Designing an antibody against a Bacillales thioredoxin

How does an antibody grip a surface where an exposed tryptophan and a proline lie among charged and polar side chains? Covering the rings can release ordered water, but any charge buried along with them needs a new partner. That is the problem posed by this site on a thiol-disulfide isomerase/thioredoxin from Bacillales.

Target sequence: MERIQTEAQYNELIQGDGITVIKYDATWCPDCKTLDKFMPDIMAKHPDKKFFALDVEQLEDVSSQNDVRGIPSLLVYKDGKKIAHLHSKFAKTPGEVSEYLQTLESKQ

Starting antibody Fv: VH: QVQLVQSGAEVKKPGSSVKVSCKASGYTAEIDVVHWVRQAPGQGLEWIGVIFDWSGYTAYNQKFKGRATITADKSTSTAYMELSSLRSEDTAVYYCARFLFPARGGPPSQTVWGQGTLVTVSS VL: QIQLTQSPSSLSASVGDRVTITCSASSSQSYLYWYQQKPGKAPKAWIYKTSNLASGVPSRFSGSGSGTDYTLTISSLQPEDFATYYCQQNDGYALTFGGGTKVEIK

A model of the two together, with the target as the first chain:
Amino acid sequence: MERIQTEAQYNELIQGDGITVIKYDATWCPDCKTLDKFMPDIMAKHPDKKFFALDVEQLEDVSSQNDVRGIPSLLVYKDGKKIAHLHSKFAKTPGEVSEYLQTLESKQ
Amino acid sequence: QVQLVQSGAEVKKPGSSVKVSCKASGYTAEIDVVHWVRQAPGQGLEWIGVIFDWSGYTAYNQKFKGRATITADKSTSTAYMELSSLRSEDTAVYYCARFLFPARGGPPSQTVWGQGTLVTVSS
Amino acid sequence: QIQLTQSPSSLSASVGDRVTITCSASSSQSYLYWYQQKPGKAPKAWIYKTSNLASGVPSRFSGSGSGTDYTLTISSLQPEDFATYYCQQNDGYALTFGGGTKVEIK
């Protein structure tokens, strides 16, 4: 999963074609590490979506502007707009994340 | 500026328990990670455990597992550490160290330490 | 558990000297953190994520390193830099601190 390094990259990526999913995380976050273990399998089932990671300590202003209240969080963007927000308490299992991403397909 | 204020010094007997509090003021955090760390006289820093405010996730240094309990009250921005079955080697200054990530429009994230709470265990 | 070994455990130096403190980790780290503690006071955040100075930290301080080897450097030691410095890692499961380096002004 490619990591966003700058706010300029963030702004470009959310304007891209199709659905962009950004995982907000930190290196000290245990639940983030658990998510990382199962995300590759989830991503393989969603080749129509682009997945990126963002460190909340590195890109603080982006994270606070997006109302990140816990990590990991999966935020979904289309045409420069946040269209979905999966809070960390609902991002604990492969099933929860897979269901969330499938629900997005019905809202396109 | 964020200030962390801990409860006052305590003198305890062996076998008793102590509960230290750590209140954040002047700041509302969206992400608040509370570590507890102690320092025995003339010694270095020793990690006790952590609570993640948004999830309630806790983890403990195995040395203290079974004796230490870390809790938080989100409504008052106060965290607590309780250590039971006290012994003389538990005499130390107990610190809270909190990573605070601000709400929209707030100040930059920071790690802040409380002033410390001396706990003396003597028979 | 990750072990952090600081070196030296103490040092004595003159005002104006360049001082280097090392922190060696038992396994590769993404980031390392540094704290300053003066006698009778709580530690203060000093350097975060290896090389970033905390608010209010003088520019004479710097941090560097990667993998298992990290340094804190004071380019020109000042009397107010007398303190003990601790390195710290957080692997997401536990915090580990180095043993500390006491810096004394000669």

All structures here are computed, and every effect on binding is estimated from those models, not measured. Numbering runs sequentially along each chain, not by an antibody convention. Antibody residues are marked heavy-chain or light-chain, and all others are the target's. Each step mutates the incumbent, the best design so far, and is compared with it.

What happens if we combine heavy-chain Y57E in CDR-H2 with light-chain Y31W in CDR-L1?

Prediction: The variant ranks far worse. In the incumbent, heavy-chain Tyr57 rests against Pro30 and light-chain Tyr31 against Thr27. One ring becomes an acid and the other grows, but the complex cannot be modelled reliably, so neither mutation can be singled out.

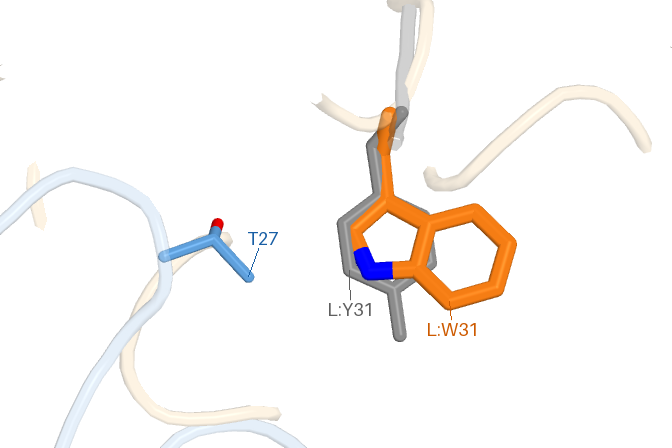
Light-chain Y31W near Thr27, overlaid on the incumbent's pose, with the old side chain gray, the new one orange and the target blue. Here and below, any dashes link polar atoms that lie close in one sampled model; the text follows the consensus of the predictions, so the two can differ.

Suppose the mutations are conservative: heavy-chain I31V/R104K, in CDR-H1 and CDR-H3. What would you expect?

Prediction: The pair is computed to be very unfavorable, and its placement is uncertain. Heavy-chain Ile31 lies against Gly70, while heavy-chain Arg104 hydrogen-bonds to the Gln65 backbone and forms a salt bridge with Asp67. Valine has less reach, and lysine keeps the charge without arginine's fan of hydrogen-bond donors. Either loss might matter.

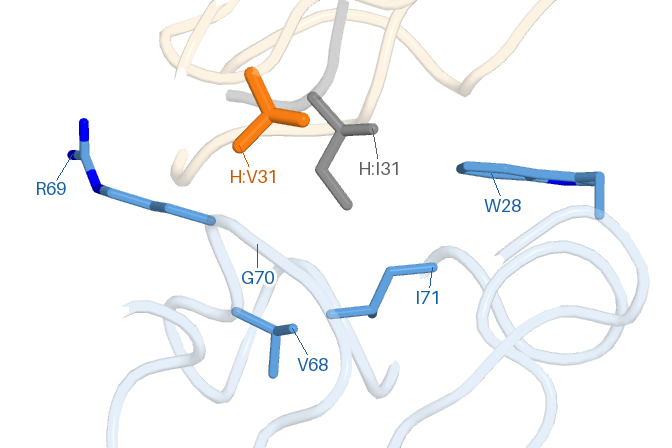
Heavy-chain I31V with Trp28 and the target stretch from Val68 to Ile71.

How about light-chain Y33F/D91Y, in CDR-L1 and CDR-L3?

Prediction: Binding is predicted to diminish sharply, and no dependable structure emerges. Light-chain Tyr33 only grazes Trp28 and Glu57, and light-chain Asp91 bonds to Lys33 through its own backbone, which tyrosine could in principle also do. These contacts do not explain so large a loss.

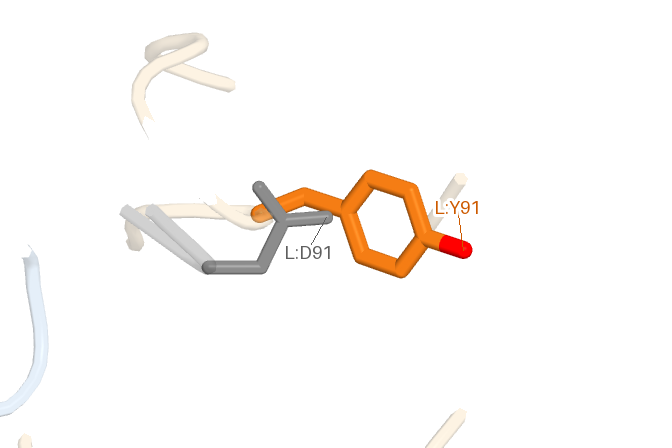
Light-chain D91Y overlaid on the incumbent's pose, with no target residue near enough to draw.

What if two aromatic residues turn aliphatic, with heavy-chain F101L in CDR-H3 and light-chain Y93P in CDR-L3?

Prediction: The modelled interaction gets much stronger, and this variant becomes the incumbent. Heavy-chain Phe101 spreads across Val56, Glu60, Ser63 and Ser64, whereas leucine keeps only the nonpolar Val56. Light-chain Tyr93 leans on Lys33, whereas proline meets Pro30. Both replacements plausibly match hydrocarbon with hydrocarbon more cleanly, though their contributions cannot be separated.

The polar contacts shift too. Light-chain Tyr33 gains a hydrogen bond to Glu57, and light-chain Tyr31 leaves Thr27. Light-chain Lys49 trades its Asp55 salt bridge and its packing against Glu57 for a Glu60 salt bridge and a hydrogen bond to the Glu57 backbone.

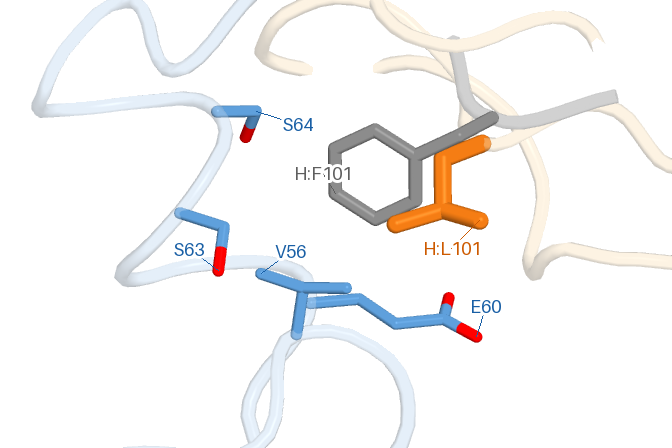
Heavy-chain F101L beside Val56, Glu60, Ser63 and Ser64.

On this new background, what comes of heavy-chain E30A in CDR-H1 with light-chain N90R in CDR-L3?

Prediction: The computed effect is about neutral, so the incumbent stays. Heavy-chain Glu30 forms a salt bridge with Arg69 but also sits near the negative Asp67. Alanine gives up attraction and repulsion together, which may cancel. Light-chain Arg90 lies against Trp28, as the asparagine does.

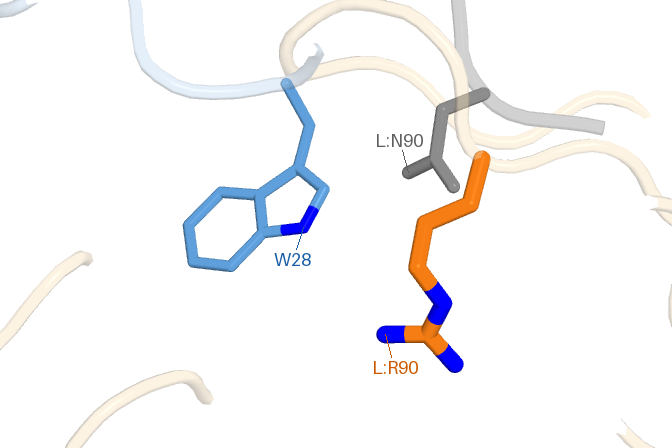
Light-chain N90R next to Trp28.

And if the step is heavy-chain E30M with light-chain Y33L?

Prediction: This ranks far worse, with no trustworthy arrangement of the complex. Methionine removes the charge near Asp67 and Arg69, and leucine cannot supply light-chain Tyr33's hydrogen bond to Glu57. Since the previous step tolerates losing that charge, the tyrosine is a reasonable suspect, although methionine's bulk could also contribute.

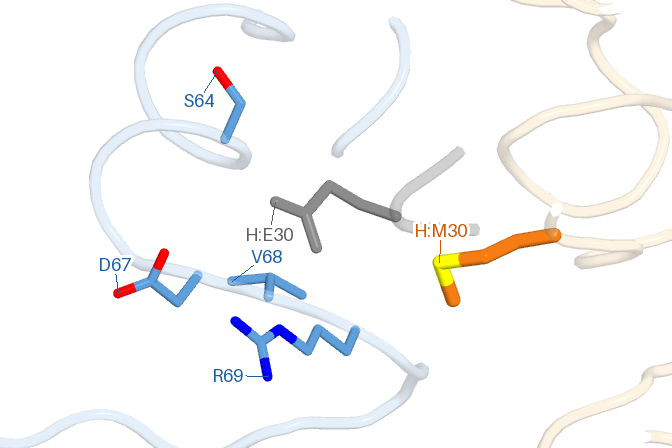
Heavy-chain E30M overlaid on the incumbent's pose, near Ser64, Asp67, Val68 and Arg69.

Where would you place light-chain Y31W/G92D, which enlarges a ring in CDR-L1 and adds an acid to CDR-L3?

Prediction: The modelled effect is negative. Tryptophan contacts Glu57 just as light-chain Tyr31 now does. Light-chain Gly92 skims Trp28, and aspartate merely brushes Thr27, Trp28 and Lys33. It may sacrifice glycine's backbone freedom without earning a salt bridge in return.

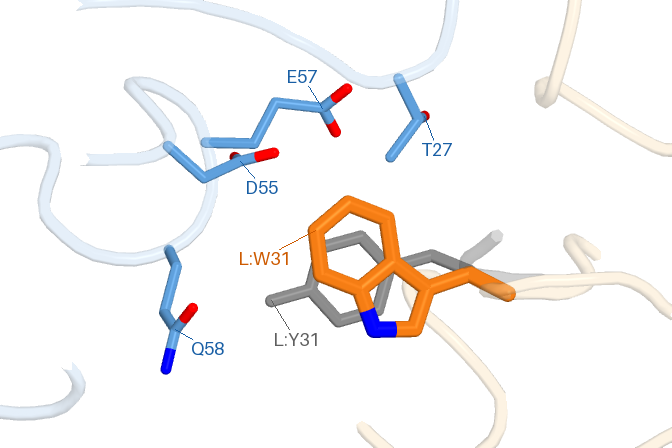
Light-chain Y31W among Thr27, Asp55, Glu57 and Gln58.

Heavy-chain E30A/Y57E brings together mutations we have met separately. How does the combination fare?

Prediction: It is predicted to boost binding, and both mutations are carried forward. Heavy-chain Ala30 rests against Arg69, giving up the salt bridge but escaping the repulsion from Asp67. Heavy-chain Glu57 keeps the tyrosine's contact with Pro30, though it brings a like charge near Asp31. Light-chain Lys49 also regains its packing against the target's Glu57.

Relief near Asp67 may help, but the contacts do not fully explain the gain. Notice that heavy-chain Y57E also belongs to a pair that ranks far worse, so a pair's outcome is no verdict on each member.

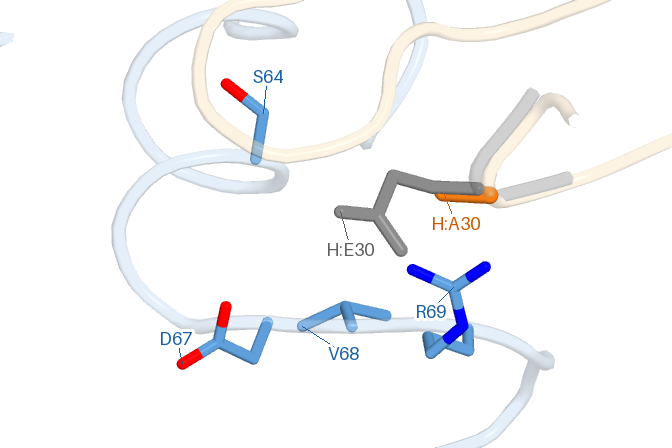
Heavy-chain E30A with Ser64, Asp67, Val68 and Arg69.

What follows from heavy-chain E57S together with light-chain G92M?

Prediction: The modelled interaction gets weaker. Serine removes the like charge near Asp31, which it scarcely reaches, and loses the Pro30 contact. Methionine presses against Trp28, Cys29, Pro30 and Lys33, where light-chain Gly92 hardly meets the target. The added contact may amount to crowding, or may fail to repay the loss in the heavy chain.

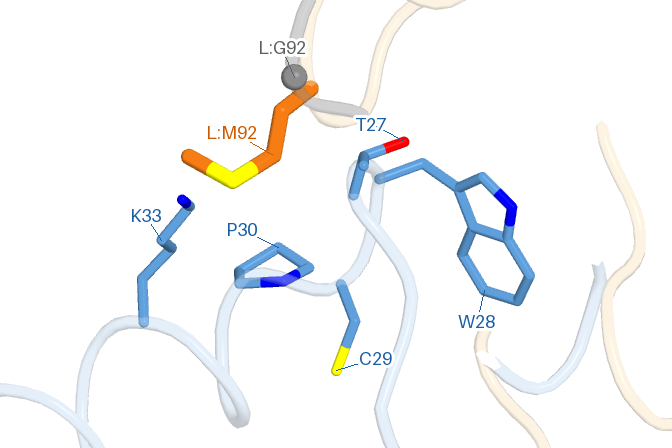
Light-chain G92M beside Thr27, Trp28, Cys29, Pro30 and Lys33.

Now take heavy-chain A30E/E57N, returning an acid to CDR-H1 and removing one from CDR-H2. Which way does it go?

Prediction: The step is computed to be unfavorable. Heavy-chain Glu30 recovers the Arg69 salt bridge, and heavy-chain Asn57 hydrogen-bonds to Asp31 but leaves Pro30. Exposed polar bonds compete with water and may be worth little here. As with serine at that position, lost packing against Pro30 is a possible cost.

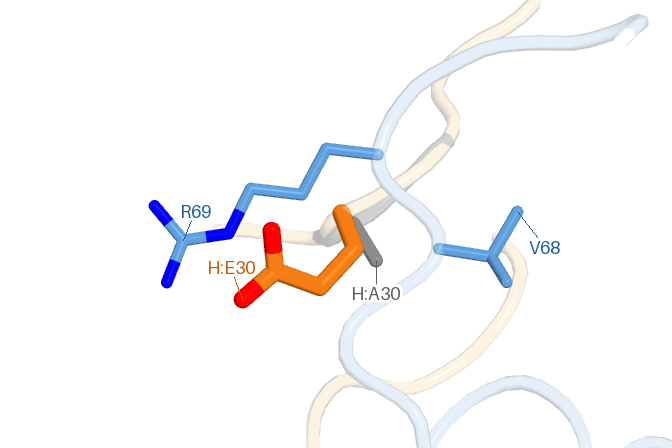
Heavy-chain A30E next to Val68 and Arg69.

What does heavy-chain I31Y/F99S do, adding a ring to CDR-H1 and taking one from CDR-H3?

Prediction: It ranks far worse, and the binding geometry is unresolved. In the incumbent, heavy-chain Ile31 contacts Arg69, and heavy-chain Phe99 lies against the target's Trp28 and Glu57. Serine probably leaves part of the tryptophan uncovered, while tyrosine may be too large for the isoleucine's place.

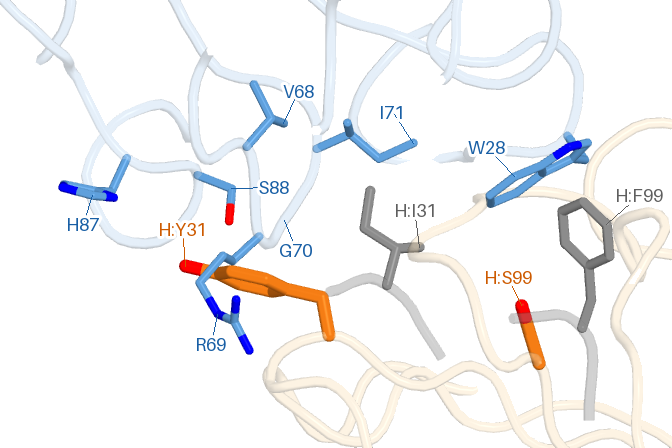
Heavy-chain I31Y/F99S overlaid on the incumbent's pose, with Trp28, Val68 to Ile71, His87 and Ser88.

Consider heavy-chain L101P with light-chain G92E. Is the result up, down or level?

Prediction: Modelled binding diminishes greatly, leaving no credible complex to inspect. Heavy-chain Leu101 now touches Trp28 as well as Val56, and proline would shorten that reach and constrain the loop. Glutamate would put bulk and charge where light-chain Gly92 just skirts Thr27, Trp28 and Lys33.

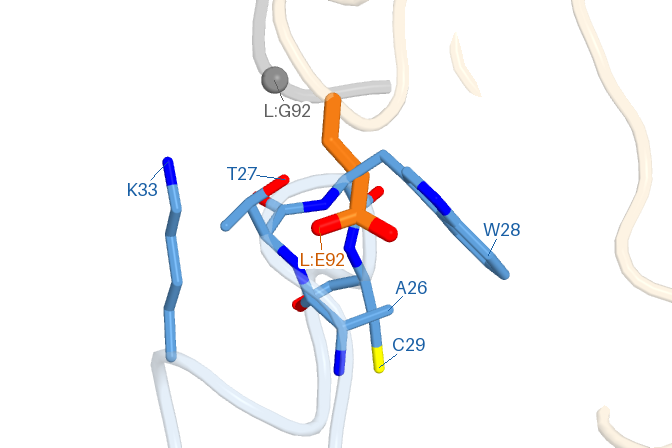
Light-chain G92E overlaid on the incumbent's pose, near Ala26 to Cys29 and Lys33.

How does the design respond when heavy-chain E57F/R104S removes a charge of each sign?

Prediction: The computed effect is strongly negative, and the antibody cannot be placed with confidence. Phenylalanine could in principle cover Pro30, as the starting tyrosine does. Serine, however, can neither replace heavy-chain Arg104's salt bridge to Asp67 nor easily reach Gln65, making it the likelier cause.

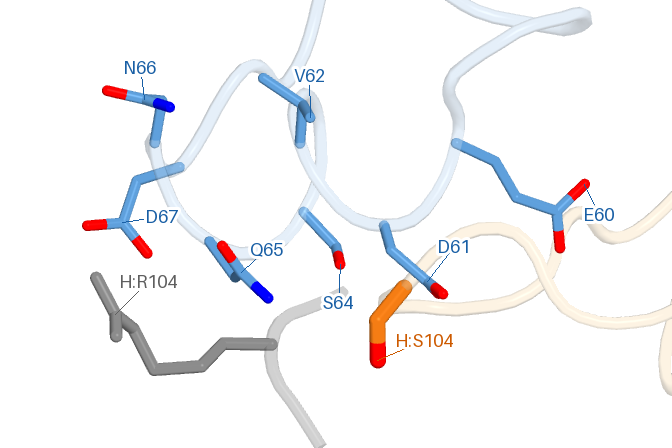
Heavy-chain R104S overlaid on the incumbent's pose, with target residues including Glu60, Gln65 and Asp67.

What would you guess for heavy-chain P108A/S109T, at neighboring positions in CDR-H3?

Prediction: The modelled interaction gets far weaker, with no settled geometry. Heavy-chain Pro108 has only a glancing contact with Glu60, but heavy-chain Ser109 hydrogen-bonds to it through both backbone and side chain. Threonine keeps a hydroxyl, yet its extra methyl group, or the loss of proline's rigidity, could misalign those bonds.

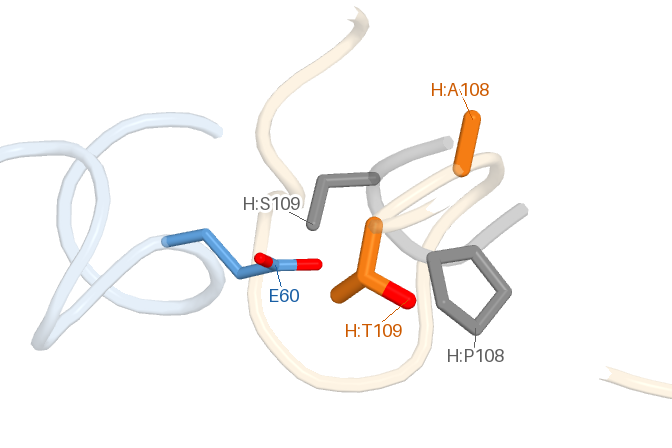
Heavy-chain P108A/S109T overlaid on the incumbent's pose, beside Glu60.

Suppose heavy-chain L101Q accompanies light-chain K49D in CDR-L2. What then?

Prediction: This is computed to be highly unfavorable, and the new contacts cannot be trusted. Glutamine would bring a polar amide to where heavy-chain Leu101 meets Trp28 and Val56. Aspartate reverses the charge of light-chain Lys49, which engages the target's Glu57 and Glu60, so attraction probably turns to repulsion.

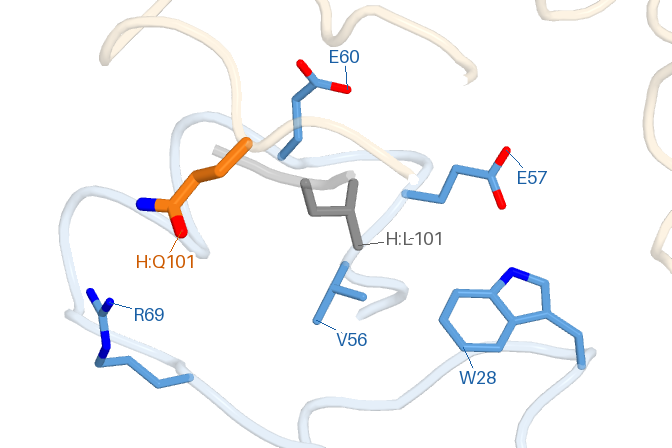
Heavy-chain L101Q overlaid on the incumbent's pose, among Trp28, Val56, Glu57, Glu60 and Arg69.

Where does heavy-chain R104Q with light-chain N90W land?

Prediction: It ranks far worse and yields no reliable model. Glutamine can donate hydrogen bonds but lacks the charge that heavy-chain Arg104 offers Asp67. Tryptophan may crowd the spot where light-chain Asn90 meets Trp28, although arginine fits there in an earlier step. Every replacement of heavy-chain Arg104 accompanies a large predicted loss, but always alongside another mutation.

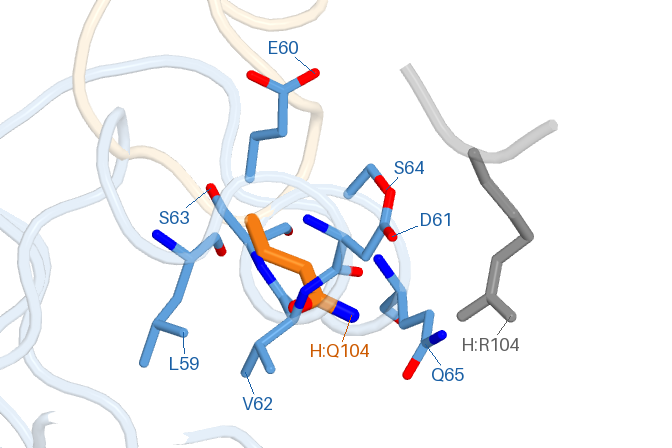
Heavy-chain R104Q overlaid on the incumbent's pose, along the target stretch from Leu59 to Gln65.

The best design overall carries heavy-chain E30A/Y57E/F101L and light-chain Y93P, and it ranks far better than the start.

Final sequence: VH: QVQLVQSGAEVKKPGSSVKVSCKASGYTAAIDVVHWVRQAPGQGLEWIGVIFDWSGETAYNQKFKGRATITADKSTSTAYMELSSLRSEDTAVYYCARFLLPARGGPPSQTVWGQGTLVTVSS VL: QIQLTQSPSSLSASVGDRVTITCSASSSQSYLYWYQQKPGKAPKAWIYKTSNLASGVPSRFSGSGSGTDYTLTISSLQPEDFATYYCQQNDGPALTFGGGTKVEIK

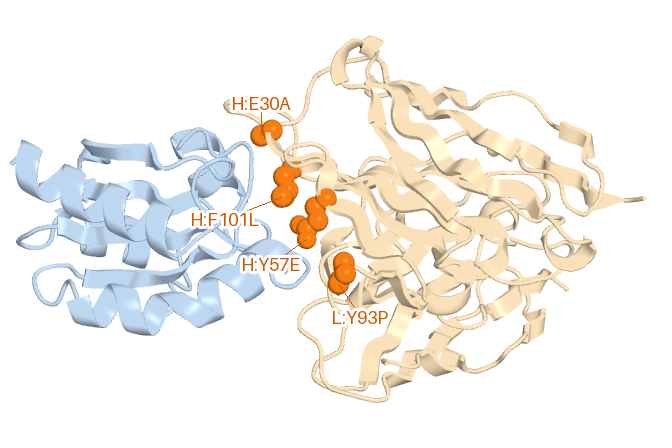
The whole final complex, with the target pale blue, the antibody pale orange and the side chains that differ from the start as orange spheres.

So what does this target want from a binder? The predictions favor a largely nonpolar cover over Trp28 and Pro30. Heavy-chain Val33, Phe52, Trp54 and Phe99 gather around the tryptophan, joined by light-chain Asn90, and heavy-chain Trp54 also bonds to the Ile71 backbone. Heavy-chain Leu101 and light-chain Pro93, favored as a pair, add aliphatic contact with Val56 and Pro30. Alanine at heavy-chain position 30 is favored together with a glutamate at heavy-chain position 57 that still reaches Pro30.

Around that center, the models favor positive charges and hydrogen-bond donors facing the target's acids: heavy-chain Arg104 for Asp67, light-chain Lys49 and heavy-chain Ser109 for Glu60, and light-chain Tyr33 for Glu57. They disfavor replacing those partners, enlarging light-chain Gly92 or Tyr31, and putting polar side chains at heavy-chain positions 99 and 101. Because the mutations all come in pairs, each single-position preference remains an inference.